Binder edits against Streptococcus CtsR

An aspartate sits among the methionine, valine and leucine side chains of a helical face of CtsR, a transcriptional regulator from Streptococcus sp. DD12. A 91-residue minibinder was modelled against this face. All structures and binding effects described here were inferred by computation, and none was observed in an experiment.

Target sequence: MKNTSDSIEAYIKQLIAQTGFAEIQRSRLADDFSVVPSQINYVLKTRFNANQGYLVESKRGGGGYIRIVRVEYSDQHQLVQEVLESIGQQISQTVFMDIIQLLYERQVLTQREGTILLAATTDDILGENAASLRANMLREILQRIDRKG

Starting binder: MKKLDKELKFLFWYRVLITAKKLLEEGKKEEAKKLFKEGKKEYESKEFVLNVYDRYPEIFEKYEDPPLLTPKQLKEKAKKAEKKIEKVLKE

Folding the sequences together gives this model.
Amino acid sequence: MKNTSDSIEAYIKQLIAQTGFAEIQRSRLADDFSVVPSQINYVLKTRFNANQGYLVESKRGGGGYIRIVRVEYSDQHQLVQEVLESIGQQISQTVFMDIIQLLYERQVLTQREGTILLAATTDDILGENAASLRANMLREILQRIDRKG
Amino acid sequence: MKKLDKELKFLFWYRVLITAKKLLEEGKKEEAKKLFKEGKKEYESKEFVLNVYDRYPEIFEKYEDPPLLTPKQLKEKAKKAEKKIEKVLKE
């Protein structure tokens, strides 16, 4: 016996199967399935979360499309998550170097990849907001390399 | 303490050792002694937080060539530096 949440899930999965992703307005989904918007949010939270291998992104300012893609994570996913939890909003040049050194030791980064990152992120290059820029860059880089594909 | 924290703590200790060695080479024996003593207490403590470097402004790293070392190379350089520092600071 199917229910509305199962129907919404199946529709979204069908879109992902056809094109590799789903891009849909929340309001259109709610209208198409005759549900309140909170039920769409519930389906996304419970059926399309990171633990189930999905990434849900908002395309714009609360009113726009949502994008759902299937994601596979690296074998080093747990280490990457631990690093992300350890770093704050600002990372000094020395702390950044330690993190890159560790990622190299744990084979998340090659020596060349680590050397490039260190060279590009010095205080002299990044300037006034270097510590916050390093933190933001590291989060983005780790999230992307933690995916297979 | 998590494995990650232990690894980062060892890298802190490594930086203390390399910096203290450079201070000795510059003739700054008292600064090297203070850094080594305080850094050793930090390394032997049961906790570690990444902002520890805020208390050690003398640790400033320029890239070495190569800038990244294998675990074996790190341990060997740390041991050599520690022995040199201890020998020089013994009175």
């Amino acid at each position: 016996m199917k229910n509305t949440s199962d129907s919404i899930e199946a529709y979204i999965k069908q879109l992902i199967a056809q094109t590799g992703f789903a891009e849909i307005q929340r309001s259109r989904l709610a209208d198409d399935f005759s549900v309140v918007p909170s039920q769409i949010n519930y389906v996304l939270k419970t059926r399309f979360n990171a633990n189930q291998g999905y990434l849900v992104e908002s395309k714009r300012g609360g009113g726009g499309y949502i994008r759902i893609v299937r994601v596979e994570y690296s074998d080093q996913h747990q280490l990457v998550q631990e690093v992300l939890e350890s770093i704050g909003q600002q990372i000094s040049q020395t702390v950044f170097m330690d993190i890159i050194q560790l990622l190299y030791e744990r084979q998340v980064l090659t020596q060349r990849e680590g050397t490039i990152l260190l060279a590009a992120t010095t205080d002299d290059i990044l300037g006034e907001n270097a510590a916050s820029l390093r933190a933001n860059m590291l989060r983005e880089i780790l999230q992307r390399i933690d995916r297979k594909g | 303490m998590k494995k990650l924290d232990k690894e980062l703590k060892f890298l802190f200790w490594y930086r203390v050792l390399i910096t203290a060695k450079k201070l000795l080479e510059e003739g700054k024996k008292e600064e090297a002694k203070k850094l080594f003593k305080e850094g050793k207490k930090e390394y032997e403590s049961k906790e570690f937080v990444l902002n520890v470097y805020d208390r050690y402004p003398e640790i400033f790293e320029k890239y070495e060539d190569p800038p990244l070392l294998t675990p074996k190379q790190l341990k060997e350089k740390a041991k050599k530096a520690e022995k040199k520092i201890e020998k020089v600071l013994k009175e």

That aspartate, the target's Asp98, began in a salt bridge with the binder's Arg15 and a hydrogen bond with its Tyr53. The binder's first helix lay across the target's Leu102 and Arg106, and a loop reached toward the target's Tyr104. Each mutant was made from the best design so far and compared with it.

1. E7L/I18L changed the binder's first helix, where Glu7 lay against the target's Leu102 and formed a salt bridge with its Arg106, while Ile18 had no lasting contact. The mutant was predicted to bind far worse. No reliable pose emerged, but leucine cannot pair with arginine, so the lost bridge was a plausible cause.

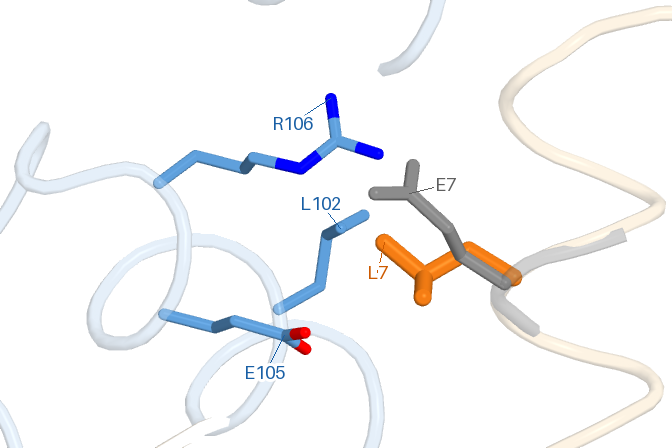
E7L beside the target's Leu102, Glu105 and Arg106, with the old side chain gray, the new one orange and target residues blue. In every panel, a dashed line is a polar contact in that particular model; a bond that most other predictions lack is treated as absent in the text.

2. E7R/Y63L replaced the same glutamate along with the binder's Tyr63, which rested on the target's Met97, Leu118 and Thr122 and hydrogen-bonded to the Leu118 backbone. Predicted affinity decreased sharply, and the pose was again uncertain. Arginine would face the like charge of the target's Arg106, and leucine lacks tyrosine's hydroxyl, so either edit could have contributed.

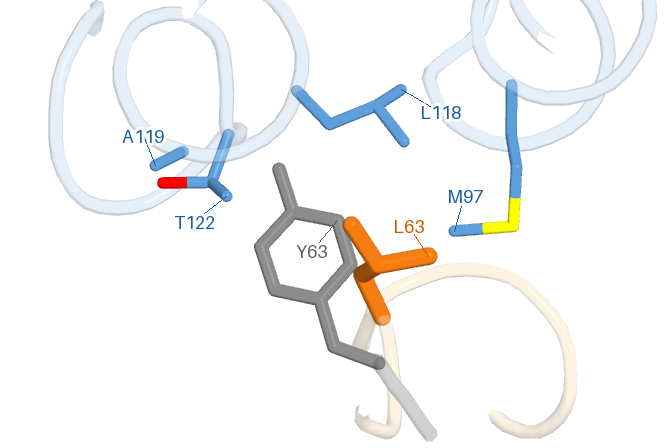
Y63L, laid onto the earlier pose, with the target's Met97, Leu118 and Thr122.

3. L23M/K72E altered binder residues in the first and fifth helices that made no regular contact with the target. The pair was predicted to be harmless but no help, and was not kept. Both new side chains stayed off the interface, and the binder's Tyr63 let go of the target's Met97 and Thr122 at no evident cost.

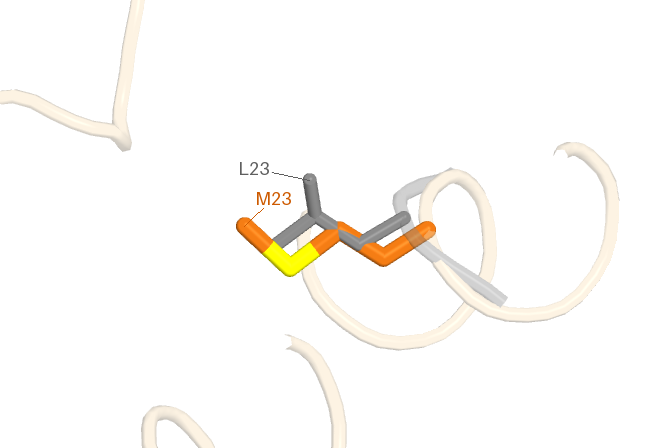
L23M, with no target residue near enough to draw.

4. K3I/L11F replaced the binder's Lys3, which lay against the like-charged target Arg106, and Leu11, which sat on the target's Asp98 and Gln101. The edits were predicted to impair binding severely. Ile3 only grazed Arg106, while Phe11 extended to the target's Leu102 and Glu105. The binder's Leu8, Leu50 and Tyr63 each lost a contact, suggesting that the ring disturbed the surrounding fit.

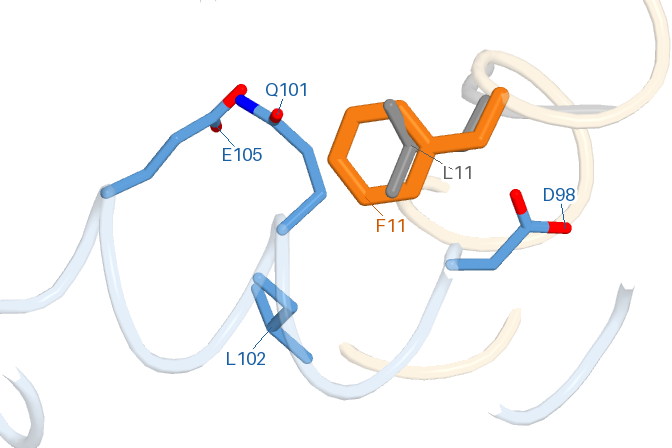
L11F with the target's Asp98, Gln101, Leu102 and Glu105.

5. E7L/L68R removed the binder's bridge to Arg106 and changed its loop residue Leu68. That leucine nestled among the target's Ile100, Gln101, Tyr104, Gln111, Gly114 and Leu118, with a backbone hydrogen bond to Gln111. The mutant scored far below the best design so far and had no dependable pose. A charge probably suited this largely nonpolar pocket poorly, though E7L may have been enough alone.

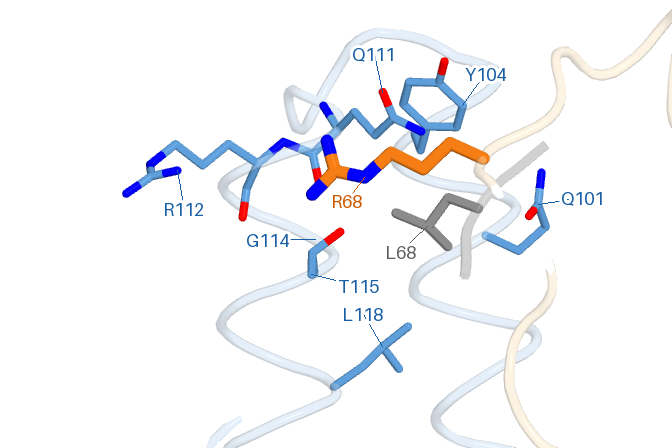
L68R, laid onto the earlier pose, with the target's Tyr104, Gln111 and Leu118.

6. E7K/L74M reversed the binder's charge opposite Arg106 and replaced Leu74, which touched the target's Gln101 from the fifth helix. A large decrease in affinity was predicted. Met74 still met Gln101 and Lys7 still met the target's Leu102, but the salt bridge was gone, as were some contacts of the binder's Tyr63 and Pro67. Packing at position 7 apparently could not stand in for the negative charge.

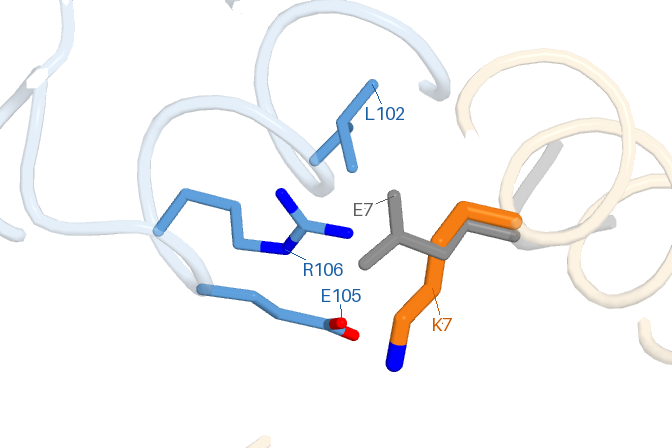
E7K with the target's Leu102, Glu105 and Arg106.

7. E7A/L68M shortened the binder's bridging glutamate and exchanged its pocket leucine for a more flexible side chain. Predicted binding was much worse, with no trustworthy pose to inspect. Leucine, arginine, lysine and alanine at position 7 had all accompanied large losses, which pointed to the acid, although it was never changed alone.

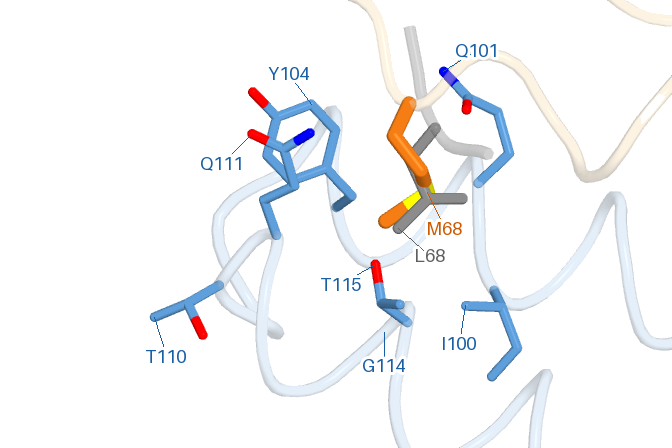
L68M with the target's Ile100, Gln101, Tyr104 and Gln111.

8. Y63M/L69S replaced the binder's tyrosine on the target's Leu118, and the loop leucine whose backbone hydrogen-bonded to the target's Gln101. The pair was predicted to be harmful. Ser69 kept that bond, which needs no particular side chain, while Met63 made no lasting contact. Losing the tyrosine's packing and hydrogen bond was the likelier explanation.

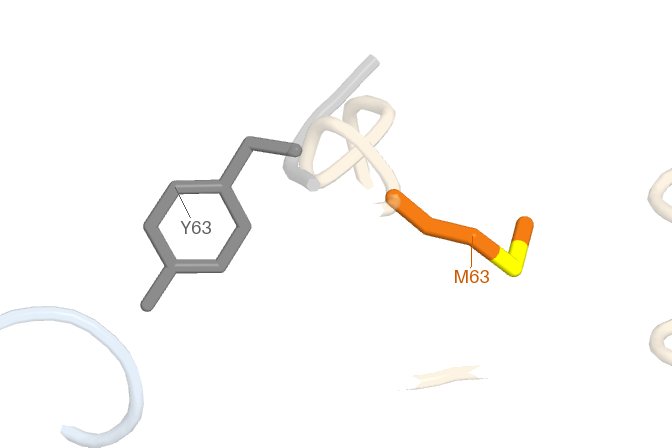
Y63M, with the old binder laid onto the new pose and no target residue near enough to draw.

9. F10R/E64T changed the binder's Phe10 in the first helix and Glu64 in a loop, neither of which regularly touched the target. The edits were predicted to improve binding, and this mutant became the best design so far. Arg10 formed a salt bridge with the target's Glu105, and Thr64 settled against its Met97. Elsewhere, the binder's Leu11 gained the target's Leu102 and Phe60 gained Thr94, while a few other contacts lapsed. Either edit could have supplied the benefit.

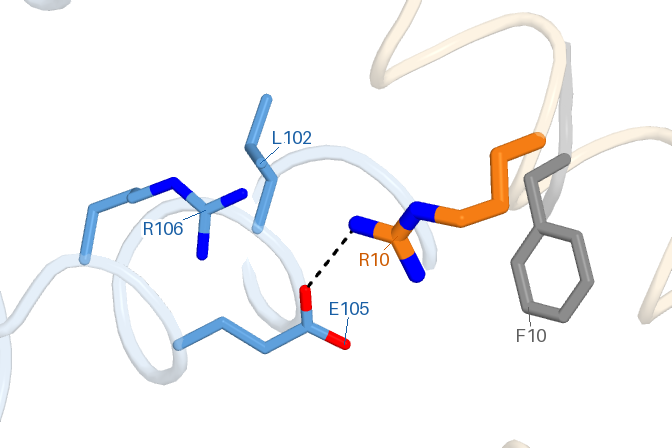
F10R with the target's Leu102, Glu105 and Arg106.

10. R10Q/L68F neutralized the binder's new partner for Glu105 and enlarged the leucine in the pocket by the target's Tyr104. The mutant was predicted to bind worse. Gln10 fell out of contact, and Phe68 added the target's Thr115 but lacked the backbone hydrogen bond to Gln111. The ring may have displaced the loop, though the missing salt bridge could also have mattered.

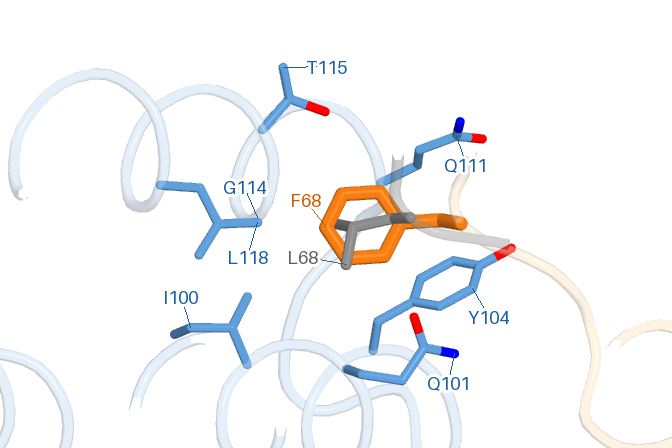
L68F with the target's Ile100, Tyr104, Gln111, Thr115 and Leu118.

11. L8S/L11V shrank the binder's Leu8, which lay on the target's Leu102, and Leu11, which covered Asp98, Gln101 and Leu102. Predicted affinity fell steeply. Val11 kept the same partners, but Ser8 hardly reached Leu102, and the binder's Glu7 lost touch with it. The smaller side chains probably left that hydrophobic surface poorly covered.

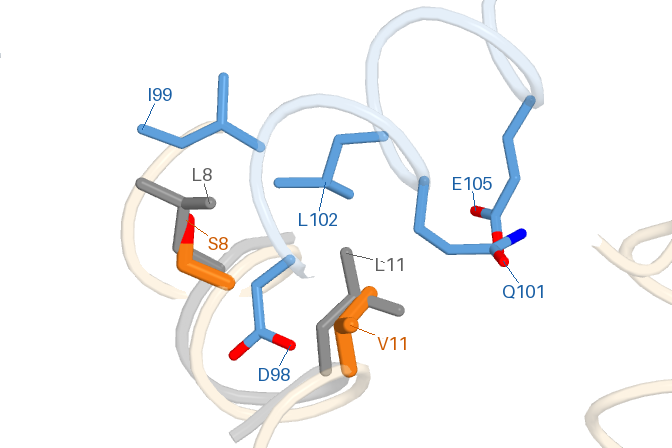
L11V and L8S with the target's Asp98, Ile99, Gln101 and Leu102.

12. R10F/F12V undid the binder's arginine opposite Glu105 and trimmed Phe12, which only brushed the target's Asp98. Predicted binding was essentially unchanged, and the edits were not kept. Phe10 made no lasting contact, and Val12 remained marginal. Unless the valine compensated, the Glu105 bridge was dispensable, which shifted suspicion toward L68F in mutant 10.

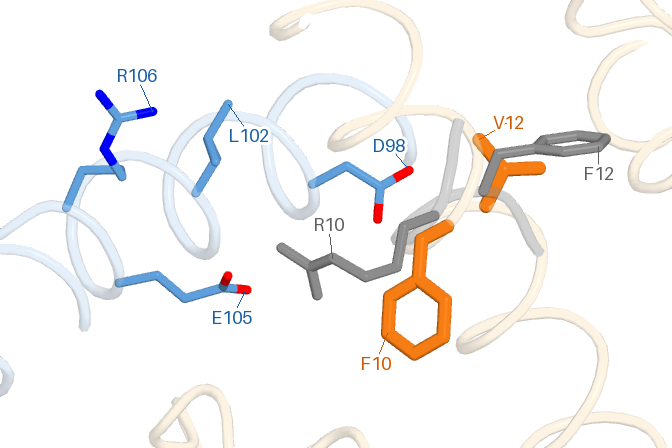
R10F and F12V with the target's Asp98, Leu102, Glu105 and Arg106.

13. E61K/P67K replaced the binder's Glu61, which sat in the fourth helix near the like-charged target Asp123, and Pro67, a loop residue by then out of regular contact. The pair was predicted to be helpful and was carried forward in the best design so far. Lys61 formed a salt bridge with Asp123 and leaned on the target's Gln93, while Lys67 stayed clear. Turning repulsion into attraction was the likely reason, although an effect of Lys67 on the loop could not be excluded.

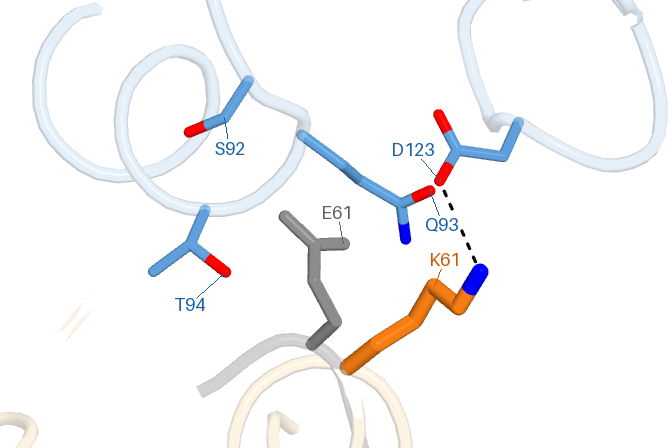
E61K with the target's Ser92, Gln93, Thr94 and Asp123.

14. R10H/L11F changed the binder's bridge to Glu105 and its leucine over the target's Asp98, Gln101 and Leu102. This mutant scored well below the best design so far, a large predicted loss. His10 had no stable partner, and Phe11 again spread to Glu105. Since Arg10 had seemed expendable, crowding by the ring was the stronger suspect.

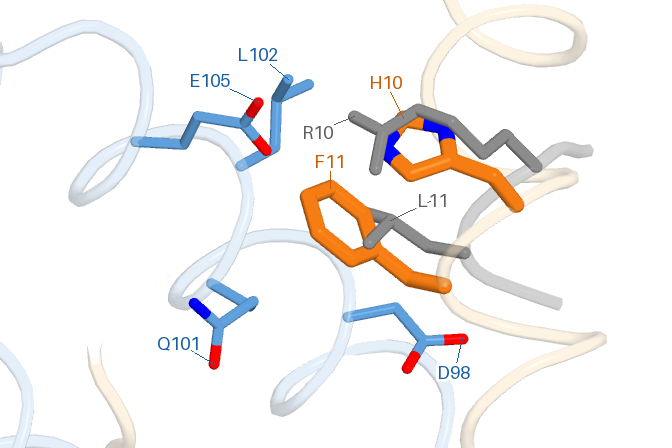
L11F and R10H with the target's Asp98, Gln101, Leu102 and Glu105.

15. R15K/L68Q exchanged the binder's arginine on the target's Asp98 and made its pocket leucine polar. The edits were predicted to impair binding heavily. Lys15 preserved the salt bridge, but the pose shifted, and Gln68 left the pocket to touch only the target's Met97. The loop had probably lost its hydrophobic anchor.

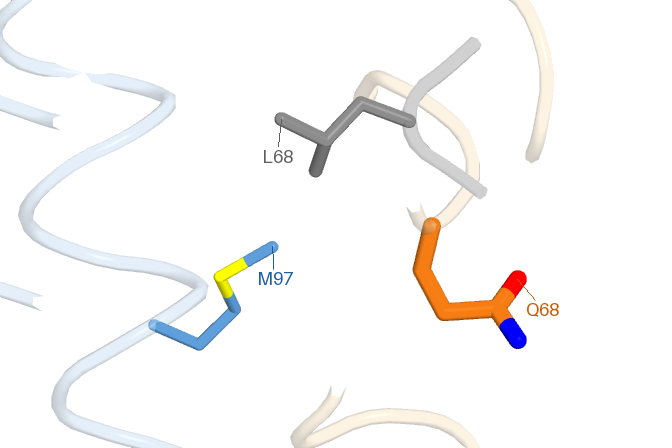
L68Q near the target's Met97, with the old binder laid onto the new pose.

16. L11F/F12A enlarged the binder's leucine over Asp98, Gln101 and Leu102 and cut back the neighboring phenylalanine at the edge of Asp98. Predicted affinity decreased. Phe11 once more reached the target's Glu105, Ala12 barely met Asp98, and the binder's Phe60 lost the target's Thr94. The ring again seemed too bulky, and the contacts did not explain why this loss was milder than the earlier ones with L11F.

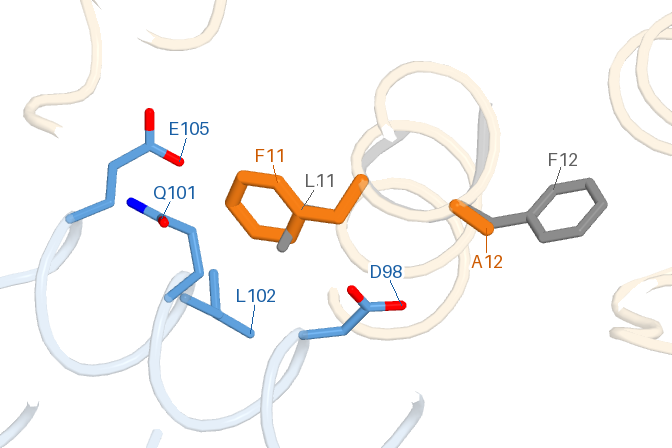
L11F and F12A with the target's Asp98, Gln101, Leu102 and Glu105.

17. F60N/L68F replaced the binder's Phe60, which rested on the target's Thr94, and the pocket leucine. The mutant was predicted to bind worse. Asn60 traded packing for a hydrogen bond to Thr94, and Phe68 again gained the target's Thr115 while losing the backbone bond to Gln111. The repeat suggested that the loop sat better with leucine, though Asn60 may have shared the blame.

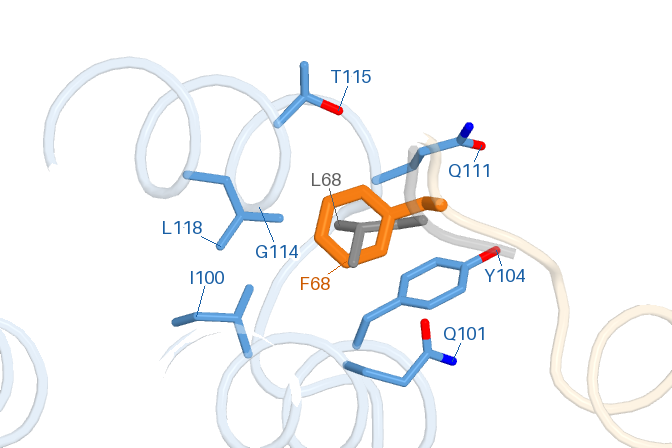
L68F with the target's Gln101, Tyr104, Gln111 and Thr115.

18. Y53F/D65E changed the binder's Tyr53, which lay on the target's Thr94, Val95 and Asp98 and hydrogen-bonded to the last, and Asp65, which grazed the target's Met97. The pair was predicted to be harmful. Phe53 kept the packing without the hydrogen bond, Glu65 stayed peripheral, and the binder's Leu68 lost its backbone bond to Gln111. The partly covered Asp98 probably benefited from the tyrosine hydroxyl.

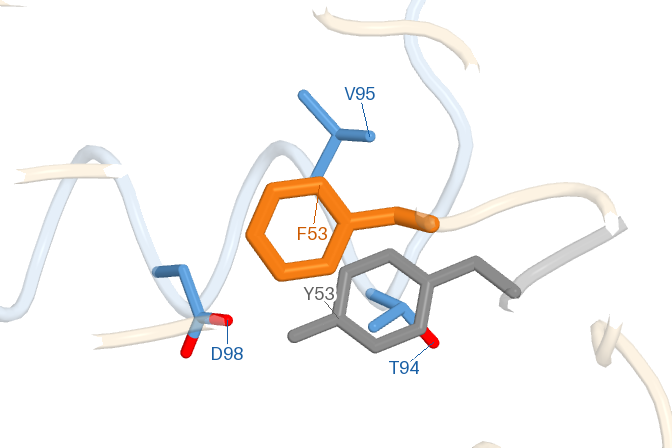
Y53F with the target's Thr94, Val95 and Asp98.

The best design overall was mutant 13, carrying F10R/E61K/E64T/P67K. It was predicted to bind far better than the starting binder, with a confidently modelled interface.

Final binder: MKKLDKELKRLFWYRVLITAKKLLEEGKKEEAKKLFKEGKKEYESKEFVLNVYDRYPEIFKKYTDPKLLTPKQLKEKAKKAEKKIEKVLKE

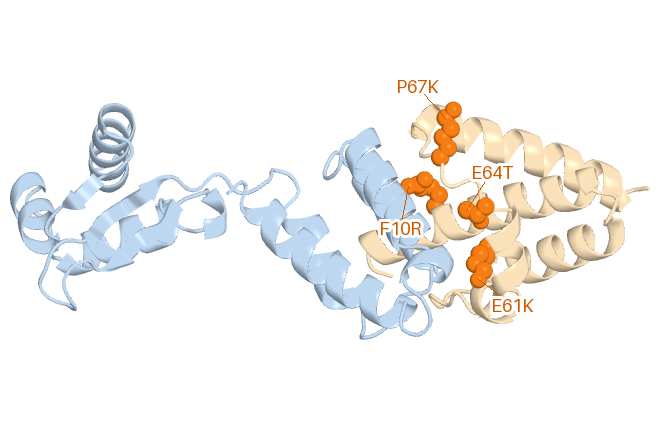
The final complex, with the target pale blue, the binder pale orange and side chains that differ from the start shown as orange spheres.

Because edits came in pairs, the preferences at single positions remained inferences. The predictions favored an acid at binder position 7 facing the target's Arg106, and a base at 61 facing its Asp123. Around the target's Asp98, the best design used Tyr53 as a hydrogen-bond donor and Arg15 as a counter-charge. Leucine suited binder position 11, over the target's Gln101 and Leu102, and position 68, in the pocket beside its Tyr104. The binder's Thr64 on Met97 and Phe60 on Thr94 added packing, while the Arg10 bridge to Glu105 appeared optional.

The predictions argued against removing the acid at 7 or the hydroxyl at 53, and against shrinking the leucines at 8 and 11 together. They also disfavored replacing Tyr63, although it had no regular contact in the final model. Above all at 11 and 68, they favored a close aliphatic fit: phenylalanine touched more of the target at both positions yet always accompanied worse predicted binding, as did polar or charged side chains at 68.